Biochemist: The target is a nuclear transport factor 2 family protein from Dyadobacter.

Target sequence: MEQDEKMIEELLNAYSTALNNSDSAAIAALYVQDGCFMPDGLPTIKGADEILASAGKFFERQTVQAGYSILNVVVDQNFGIVDCVATFAIKNFAGHTTSKKTRDLFVLKRQAGSWKIARYIFNTF

Starting minibinder: ENYEDMTPEELEKKIDRMYDEADRLMAEAEELEENGEDEEEAERANDIAFAILIAIFFLYLYLQ

Predicted starting complex, target first:
């Protein structure tokens, strides 16, 4: 239903906002406890606690600006899938930037009335 | 490379060297773009820097 799609859009906005604010706790809170992050070309990072710890260390040395453009949202009861394209810019504290466009897929699960990330994978293209 | 066999100190030094290389590549890509020279080389430098930073995110798991 359209309410779920609106909540899912808000989830992606919360994710990009958390990235933009270097808020590792906010990022991890958007995953289910056993959620997985699957960055391009690297092994899966399993668990919200593991995601929290790595993001926290990462933000000590750089900032991230991210924007998501949703291509498609599919909801089936307690599961959702989002196809999107993202732009990521990573800036070091000297002010230098690297940026990429990625293809991103979120697998979502409804948990206690909220949508959470079960799996997030992206690749550069 | 087998990061699980590294001491925390060895891994931190490796991550520092990776940051140094990524920082150098980001600066190089920006300089090339500002000069309008060699767009392919600027893109390659940017791509490598991005990949290094994403790999560092993963490597922090081994410092937990």
């Amino acid at each position: 239903m359209e309410q779920d799609e609106k909540m899912i859009e808000e989830l992606l906005n919360a994710y990009s906002t958390a990235l933009n604010n270097s808020d590792s706790a906010a990022i991890a809170a958007l995953y289910v406890q056993d959620g997985c992050f699957m960055p391009d070309g690297l092994p899966t990072i399993k668990g919200a606690d593991e995601i929290l710890a790595s993001a926290g260390k990462f933000f000590e040395r750089q900032t991230v600006q991210a924007g998501y453009s949703i291509l498609n949202v599919v909801v089936d009861q307690n599961f959702g899938i989002v196809d999107c394209v993202a732009t990521f810019a990573i800036k070091n504290f000297a002010g230098h930037t690297t940026s990429k466009k990625t293809r991103d897929l979120f697998v979502l699960k409804r948990q206690a009335g909220s949508w959470k990330i079960a799996r997030y994978i992206f690749n550069t293209f | 490379e087998n990061y699980e066999d590294m001491t925390p100190e060895e891994l931190e030094k490796k991550i520092d060297r990776m940051y140094d290389e990524a920082d150098r590549l980001m600066a190089e890509a920006e300089e090339l773009e500002e000069n309008g020279e060699d767009e392919e080389e600027a893109e390659r430098a940017n791509d490598i820097a991005f990949a290094i930073l994403i790999a560092i995110f993963f490597l922090y798991l081994y410092l937990q």

Structural biologist: All structures and outcomes here are computed predictions, with no experimental check.

Biochemist: What does Phe57Met do to the binder?

Structural biologist: Predicted affinity falls. On the binder's second helix, Phe57 nestles against target Phe37, Ile45, Ser54, Ala55 and Phe58. Methionine keeps the phenylalanines and a backbone hydrogen bond to Ser54, but binder Tyr60 also loses contacts. A slender, flexible chain probably fills this hydrophobic site less well.

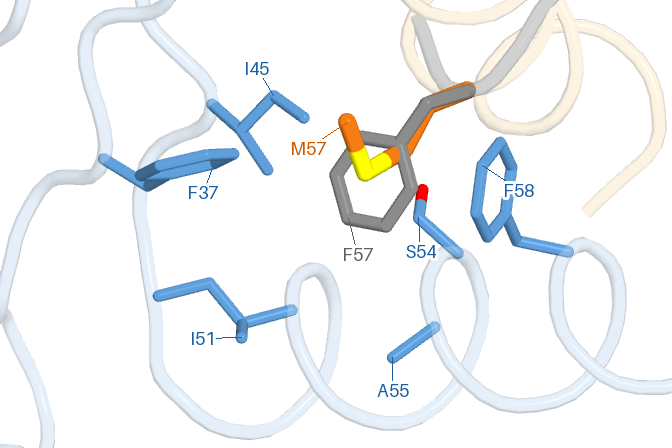
Phe57Met, with the old side chain gray, the new one orange and target residues, including Phe37, Ile45 and Phe58, blue. In every panel, a dashed line is a polar contact in that particular model; the description keeps to bonds found in a majority of the models.

Biochemist: And Tyr60Phe?

Structural biologist: It is predicted to be neutral, so the parent stays. Either ring, near the end of the second helix, rests against target Ser54, Lys57 and Phe58, suggesting that the hydroxyl adds little.

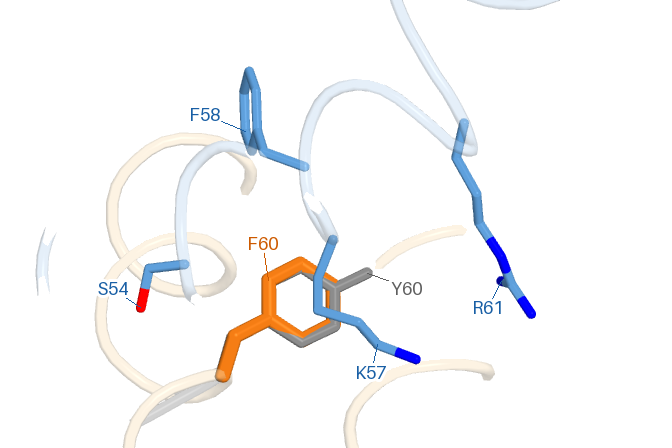
Tyr60Phe beside target Ser54, Lys57, Phe58 and Arg61.

Biochemist: How does Phe57Gln fare?

Structural biologist: It comes out far behind in the prediction. Glutamine retains only target Phe58 and the backbone bond to Ser54, while binder Leu53 and Tyr60 both lose touch with Phe58. A polar amide seems poorly suited to these nonpolar surroundings.

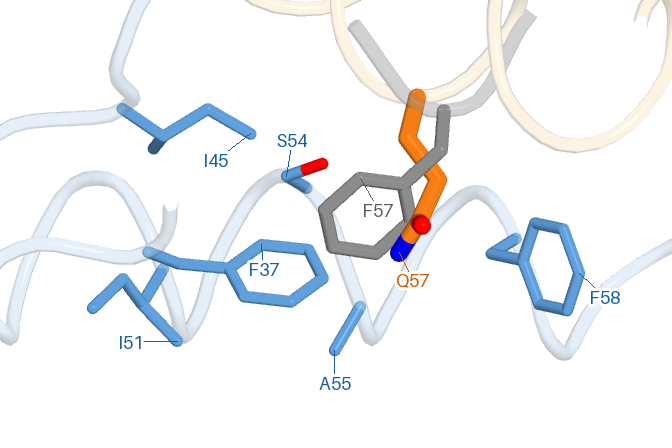
Phe57Gln among target Phe37, Ile45, Ser54 and Phe58.

Biochemist: What about Phe50Pro?

Structural biologist: Predicted affinity falls sharply, and the mutant has no reliable placement on the target. Phe50 normally lies across the target's strands, touching Phe88, Ile90, Thr98, Ser99, Lys100 and Thr124. Proline removes that broad contact and, lacking a backbone NH, may also distort the second helix.

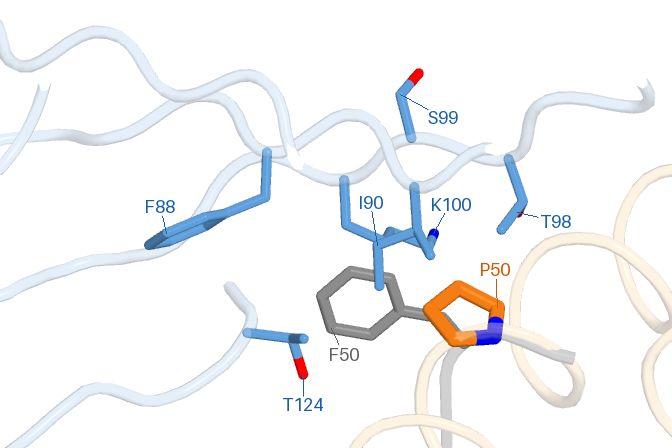
Phe50Pro near target Phe88, Ile90, Thr98 and Lys100.

Biochemist: What happens with Phe57Leu?

Structural biologist: Predicted affinity holds steady, and the parent is kept. Leucine gives up target Ile45 and Ala55 but still meets Phe37, Ser54 and Phe58, and binder Tyr60 stays seated. Aromaticity appears dispensable here; a branched hydrophobe may support its neighbors better than methionine does.

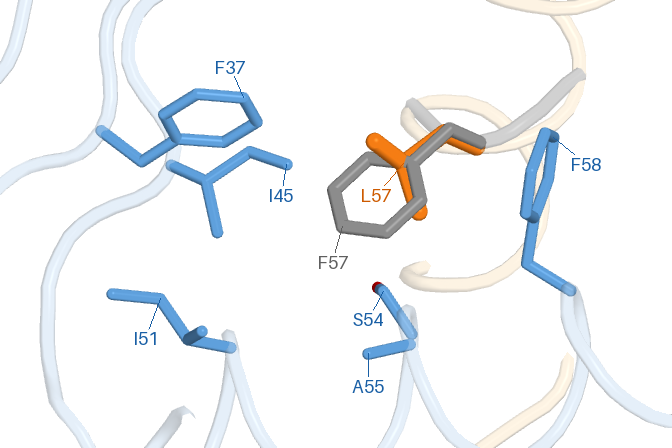
Leu in place of Phe57, with target Phe37, Ser54 and Phe58.

Biochemist: And the double mutant Asp16His/Leu53Gln?

Structural biologist: It is predicted to be strongly deleterious, with no dependable binding arrangement. In the parent, Asp16 on the first helix forms a salt bridge with target Arg61, and Leu53 on the second touches target Phe58 and Ile90. A negative charge and a hydrophobic contact disappear together, so either could be responsible.

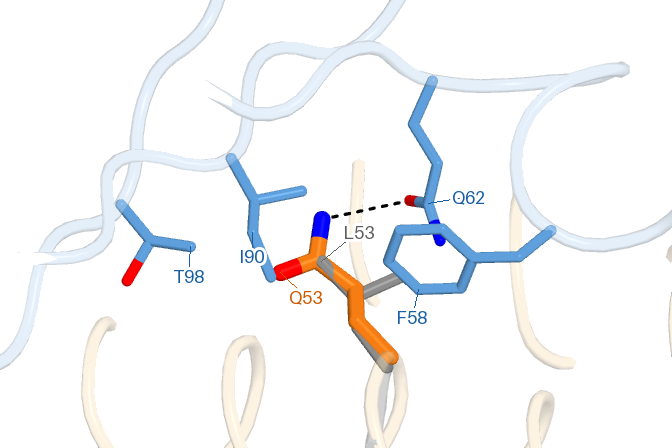
The Leu53Gln substitution near target Phe58, Gln62 and Ile90.

Biochemist: How about Tyr19Glu/Tyr60Phe?

Structural biologist: Predicted affinity rises, and this becomes the parent. On the first helix, Tyr19 leans on target Arg61 and hydrogen-bonds to Gln62. Glutamate keeps both interactions and adds a salt bridge to Arg61, which Phe60 now also touches. The backbone bond to target Ser54 shifts from binder Phe57 to Leu61. Since Tyr60Phe alone is neutral in the prediction, the new charge pair is the likelier cause, though the substitutions may cooperate.

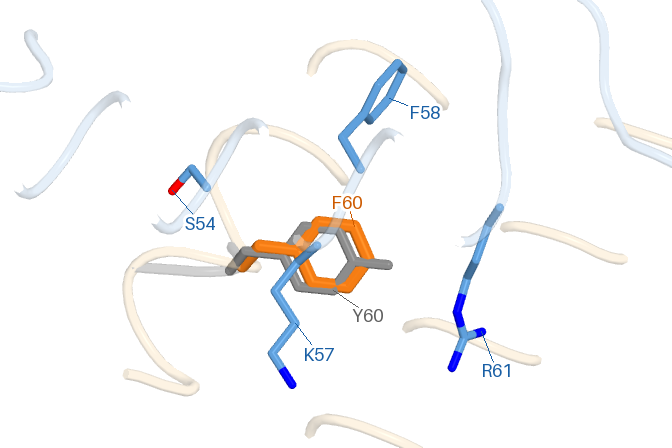
The Tyr60Phe substitution with target Ser54, Lys57, Phe58 and Arg61.

Biochemist: What does the binder's Phe58Leu do?

Structural biologist: It comes out behind in the prediction. The ring, on the second helix, covers target Pro43 and Ile45. Leucine keeps both and adds Leu42, so the contacts alone don't explain the loss. Perhaps a flat ring suits the proline surface better.

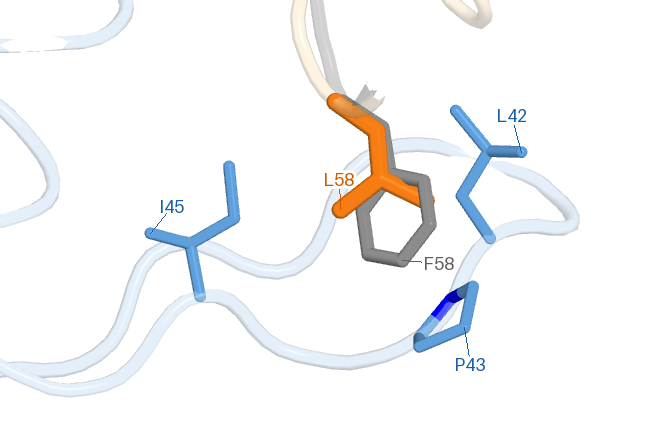
Phe58Leu beside target Leu42, Pro43 and Ile45.

Biochemist: And Asp16Leu/Phe57Tyr?

Structural biologist: Predicted affinity falls steeply. Leu16 forfeits the salt bridge to target Arg61 and finds no lasting partner. Tyr57 keeps all of phenylalanine's neighbors but brings a hydroxyl into a largely hydrophobic site. Both could be costly, and this mutant cannot separate them.

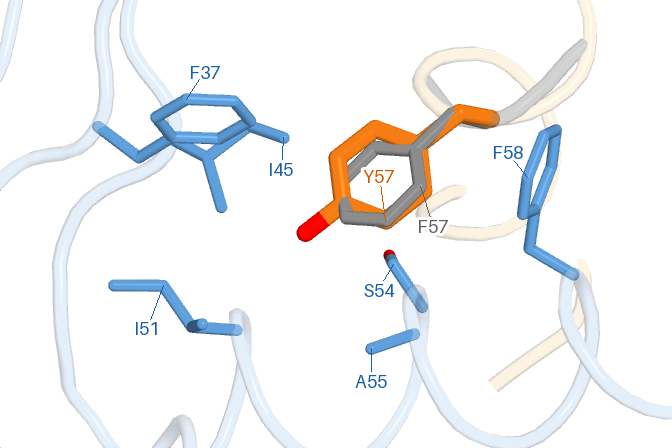
The Phe57Tyr substitution among target Phe37, Ile45 and Phe58.

Biochemist: What comes of Asp23Ser/Phe50Gln?

Structural biologist: The pair is predicted to be highly deleterious, leaving the binder's position uncertain. Asp23, on the first helix, normally hydrogen-bonds to target Asn92, which serine may be too short to reach. Glutamine replaces the ring lying over target Phe88 and Ile90 with a polar group. I suspect that matters more, but neither change is isolated.

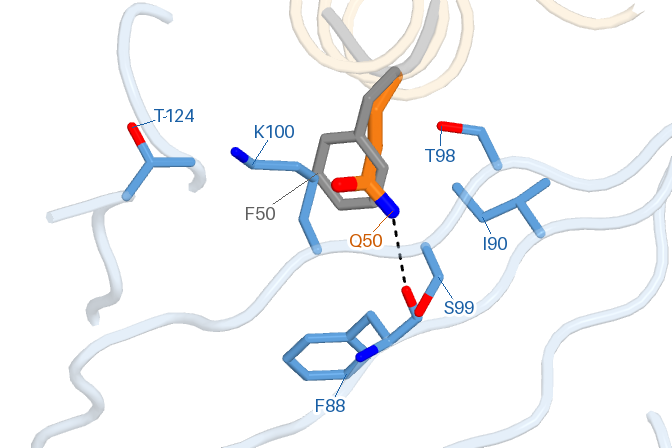
The Phe50Gln substitution near target Phe88, Ile90 and Thr98.

Biochemist: How does Leu53Met compare?

Structural biologist: It comes out level in the prediction and isn't carried forward. In this parent, Leu53 touches only target Ile90, while methionine also reaches Phe58 and Gln62. The extra reach may be offset by the cost of ordering a more flexible chain.

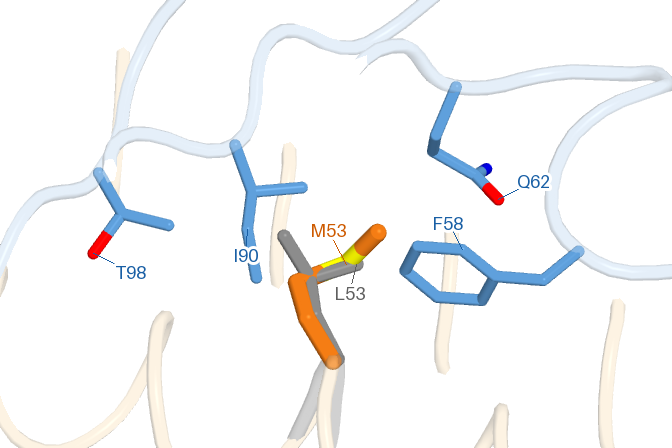
Leu53Met with target Phe58, Gln62 and Ile90.

Biochemist: And Asn46Tyr?

Structural biologist: Predicted affinity falls a long way. From the second helix, Asn46 makes side-chain hydrogen bonds to target Thr98 and the backbone of Ser99. Tyrosine loses these, though it still touches Thr98 and keeps its backbone bond there. Binder Ala27, Glu30 and Phe50 also shed contacts, suggesting that the bulky ring disturbs a close fit along the strand.

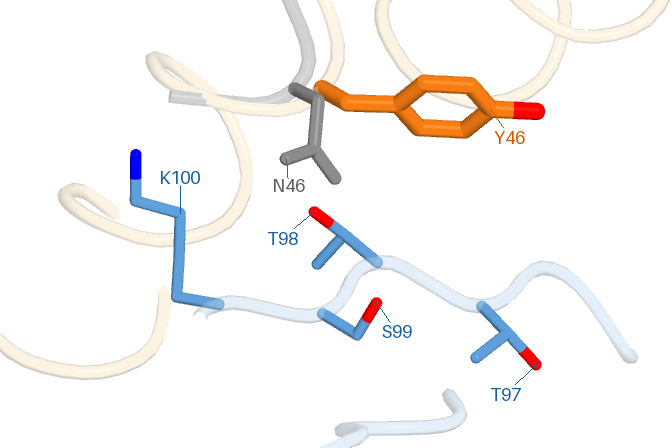
Asn46Tyr alongside target Thr97, Thr98, Ser99 and Lys100.

Biochemist: What about Phe50His?

Structural biologist: It lands far behind in the prediction, without a trustworthy docking position. Histidine is a flat ring too, but smaller and more polar. The surface around target Phe88 and Ile90 apparently needs phenylalanine's size, its hydrophobicity or both.

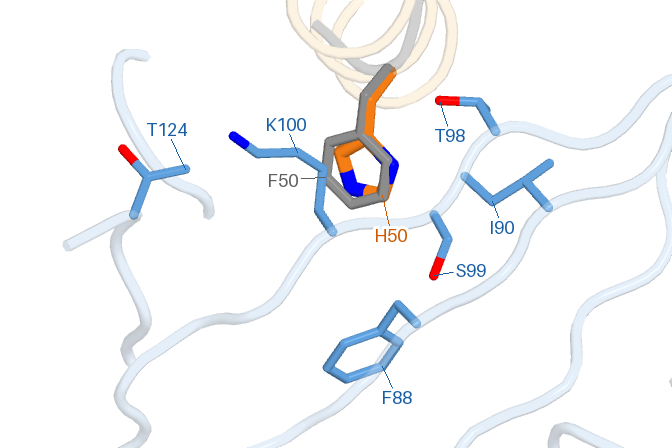
Phe50His near target Phe88, Ile90, Thr98 and Thr124.

Biochemist: What is the effect of Leu53Glu?

Structural biologist: It is predicted to be deleterious. Glutamate still touches target Ile90 and gains a hydrogen bond to Gln62, but binder Met26 loses contact with target Asn92. Placing a charge against a hydrophobic side chain probably costs more than the new bond returns.

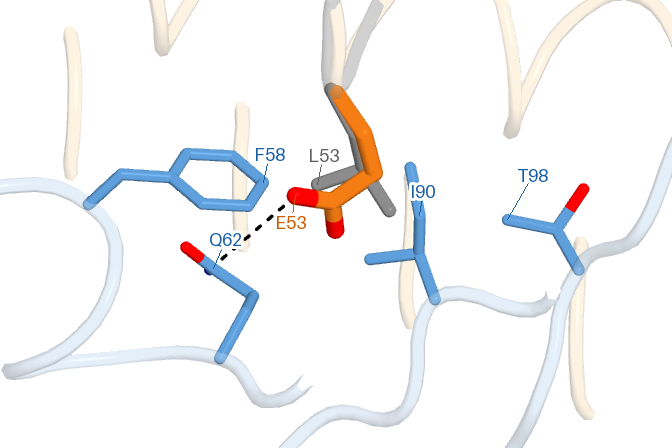
Leu53Glu beside target Phe58, Gln62 and Ile90.

Biochemist: And Leu61Pro?

Structural biologist: Predicted affinity falls heavily. Leu61, at the end of the second helix, touches target Glu50 and makes a backbone hydrogen bond to Ser54. Proline only grazes Ser54, and binder Ile54, Phe58 and Gln64 lose contacts too. It probably disrupts the helix's last turn.

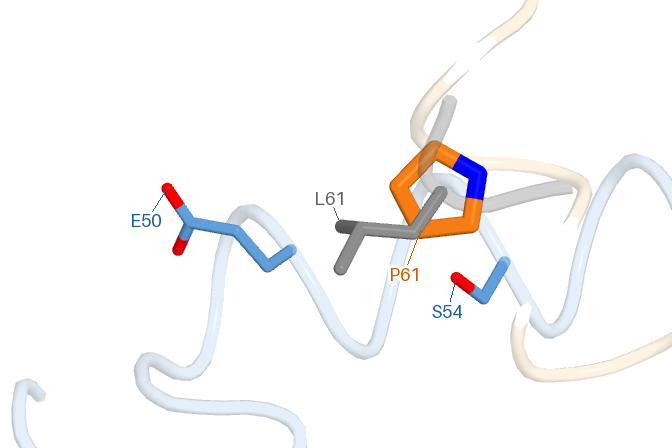
Leu61Pro near target Glu50 and Ser54.

Biochemist: How does Phe50Trp/Phe57His do?

Structural biologist: It comes out well behind in the prediction, and no convincing complex emerges. Tryptophan may be too large for the site by target Phe88 and Ile90, and histidine too polar for the one by target Phe37 and Phe58. With both changed, their shares are unknown.

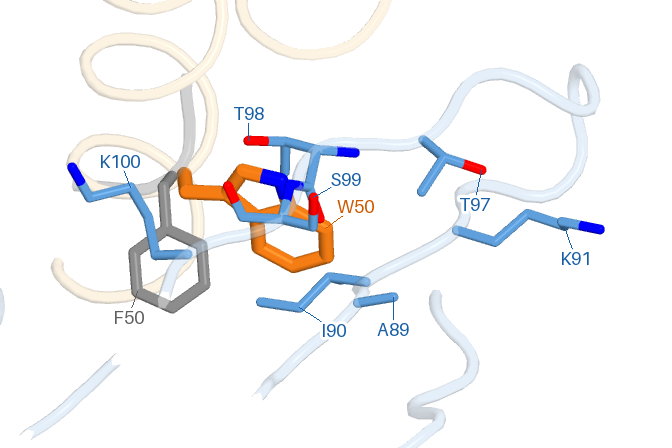
The Phe50Trp substitution, laid onto the parent's pose, near target Ile90, Thr98 and Lys100.

Biochemist: What about Ile56Val?

Structural biologist: It is predicted to be beneficial and joins the parent. Neither residue at this second-helix position makes persistent contact with the target, so the interface offers no direct explanation. Removing a methyl group might let the helix settle better, but that is conjecture.

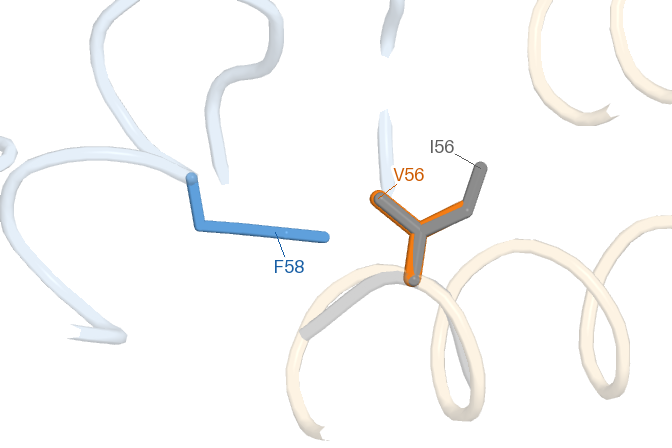
Ile56Val with target Phe58.

Biochemist: And Val56Leu?

Structural biologist: Predicted affinity falls, so valine stays. Leucine just brushes target Gln62, while binder Glu19 loses its hydrogen bond to that residue. Binder Phe58 also loses target Ile45, and Leu61 its backbone bond to target Ser54. The larger side chain may nudge its neighbors out of place.

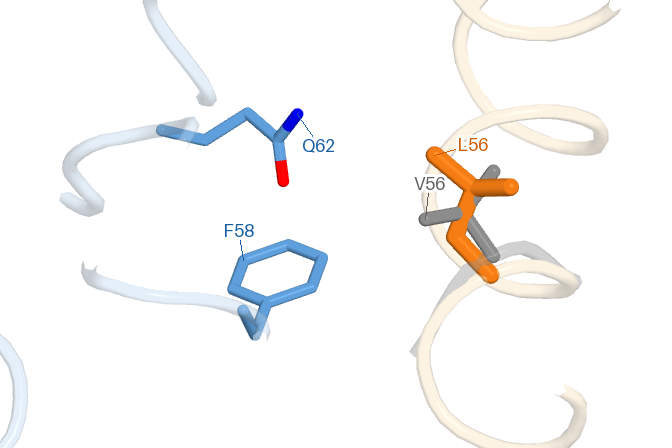
Val56Leu near target Phe58 and Gln62.

Biochemist: What does Leu61Ser do?

Structural biologist: The mutant comes out ahead in the prediction and becomes the parent. Serine keeps the backbone bond to target Ser54 and touches Ile45 instead of Glu50. A small side chain may let the helix end sit more comfortably, without proline's backbone constraint.

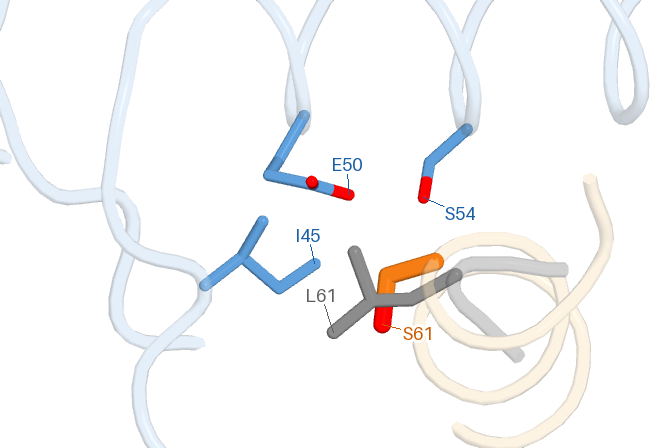
Leu61Ser with target Ile45, Glu50 and Ser54.

Biochemist: Which design is best overall?

Structural biologist: That one, carrying Tyr19Glu/Ile56Val/Tyr60Phe/Leu61Ser. Its predicted affinity is far above the starting binder's, and its interface is modelled with confidence.

Final sequence: ENYEDMTPEELEKKIDRMEDEADRLMAEAEELEENGEDEEEAERANDIAFAILIAVFFLFSYLQ

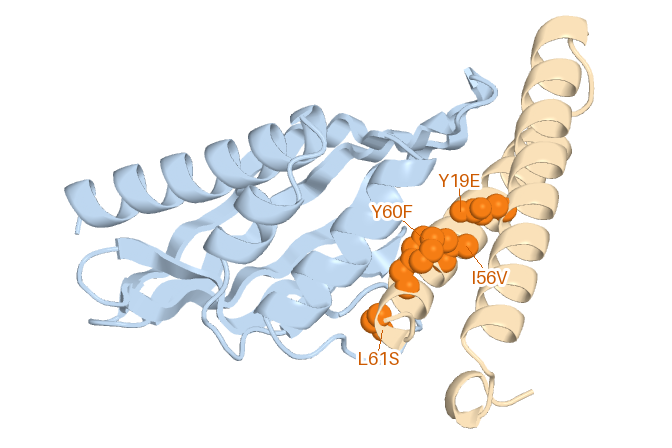
The whole final complex, with the target pale blue, the binder pale orange and side chains that differ from the start as orange spheres.

Biochemist: So what does this target want from a binder?

Structural biologist: The predictions favor a hydrophobic helix face bordered by well-placed polar groups. Binder position 50 wants phenylalanine over target Phe88 and Ile90; every mutant altering it falls far behind. Position 57 wants phenylalanine or leucine against target Phe37 and Phe58. Position 53 accepts leucine or methionine, 58 prefers phenylalanine to leucine, and 60 takes phenylalanine or tyrosine.

Around that core, they favor Asn46 bonding to target Thr98 and Ser99, and acidic residues at 16 and 19 facing target Arg61, although neither of those two is changed alone. Binder Asp23, Met26, Glu30 and Asp47 keep their contacts along target Asn92 to Lys100, but their individual worth is untested. Smaller residues do best at 56 and 61: valine and serine, respectively.

They disfavor proline in the second helix, polar or charged groups at 50, 53 and 57, and extra bulk at 46 or 56. Gaining contacts does not by itself raise predicted affinity.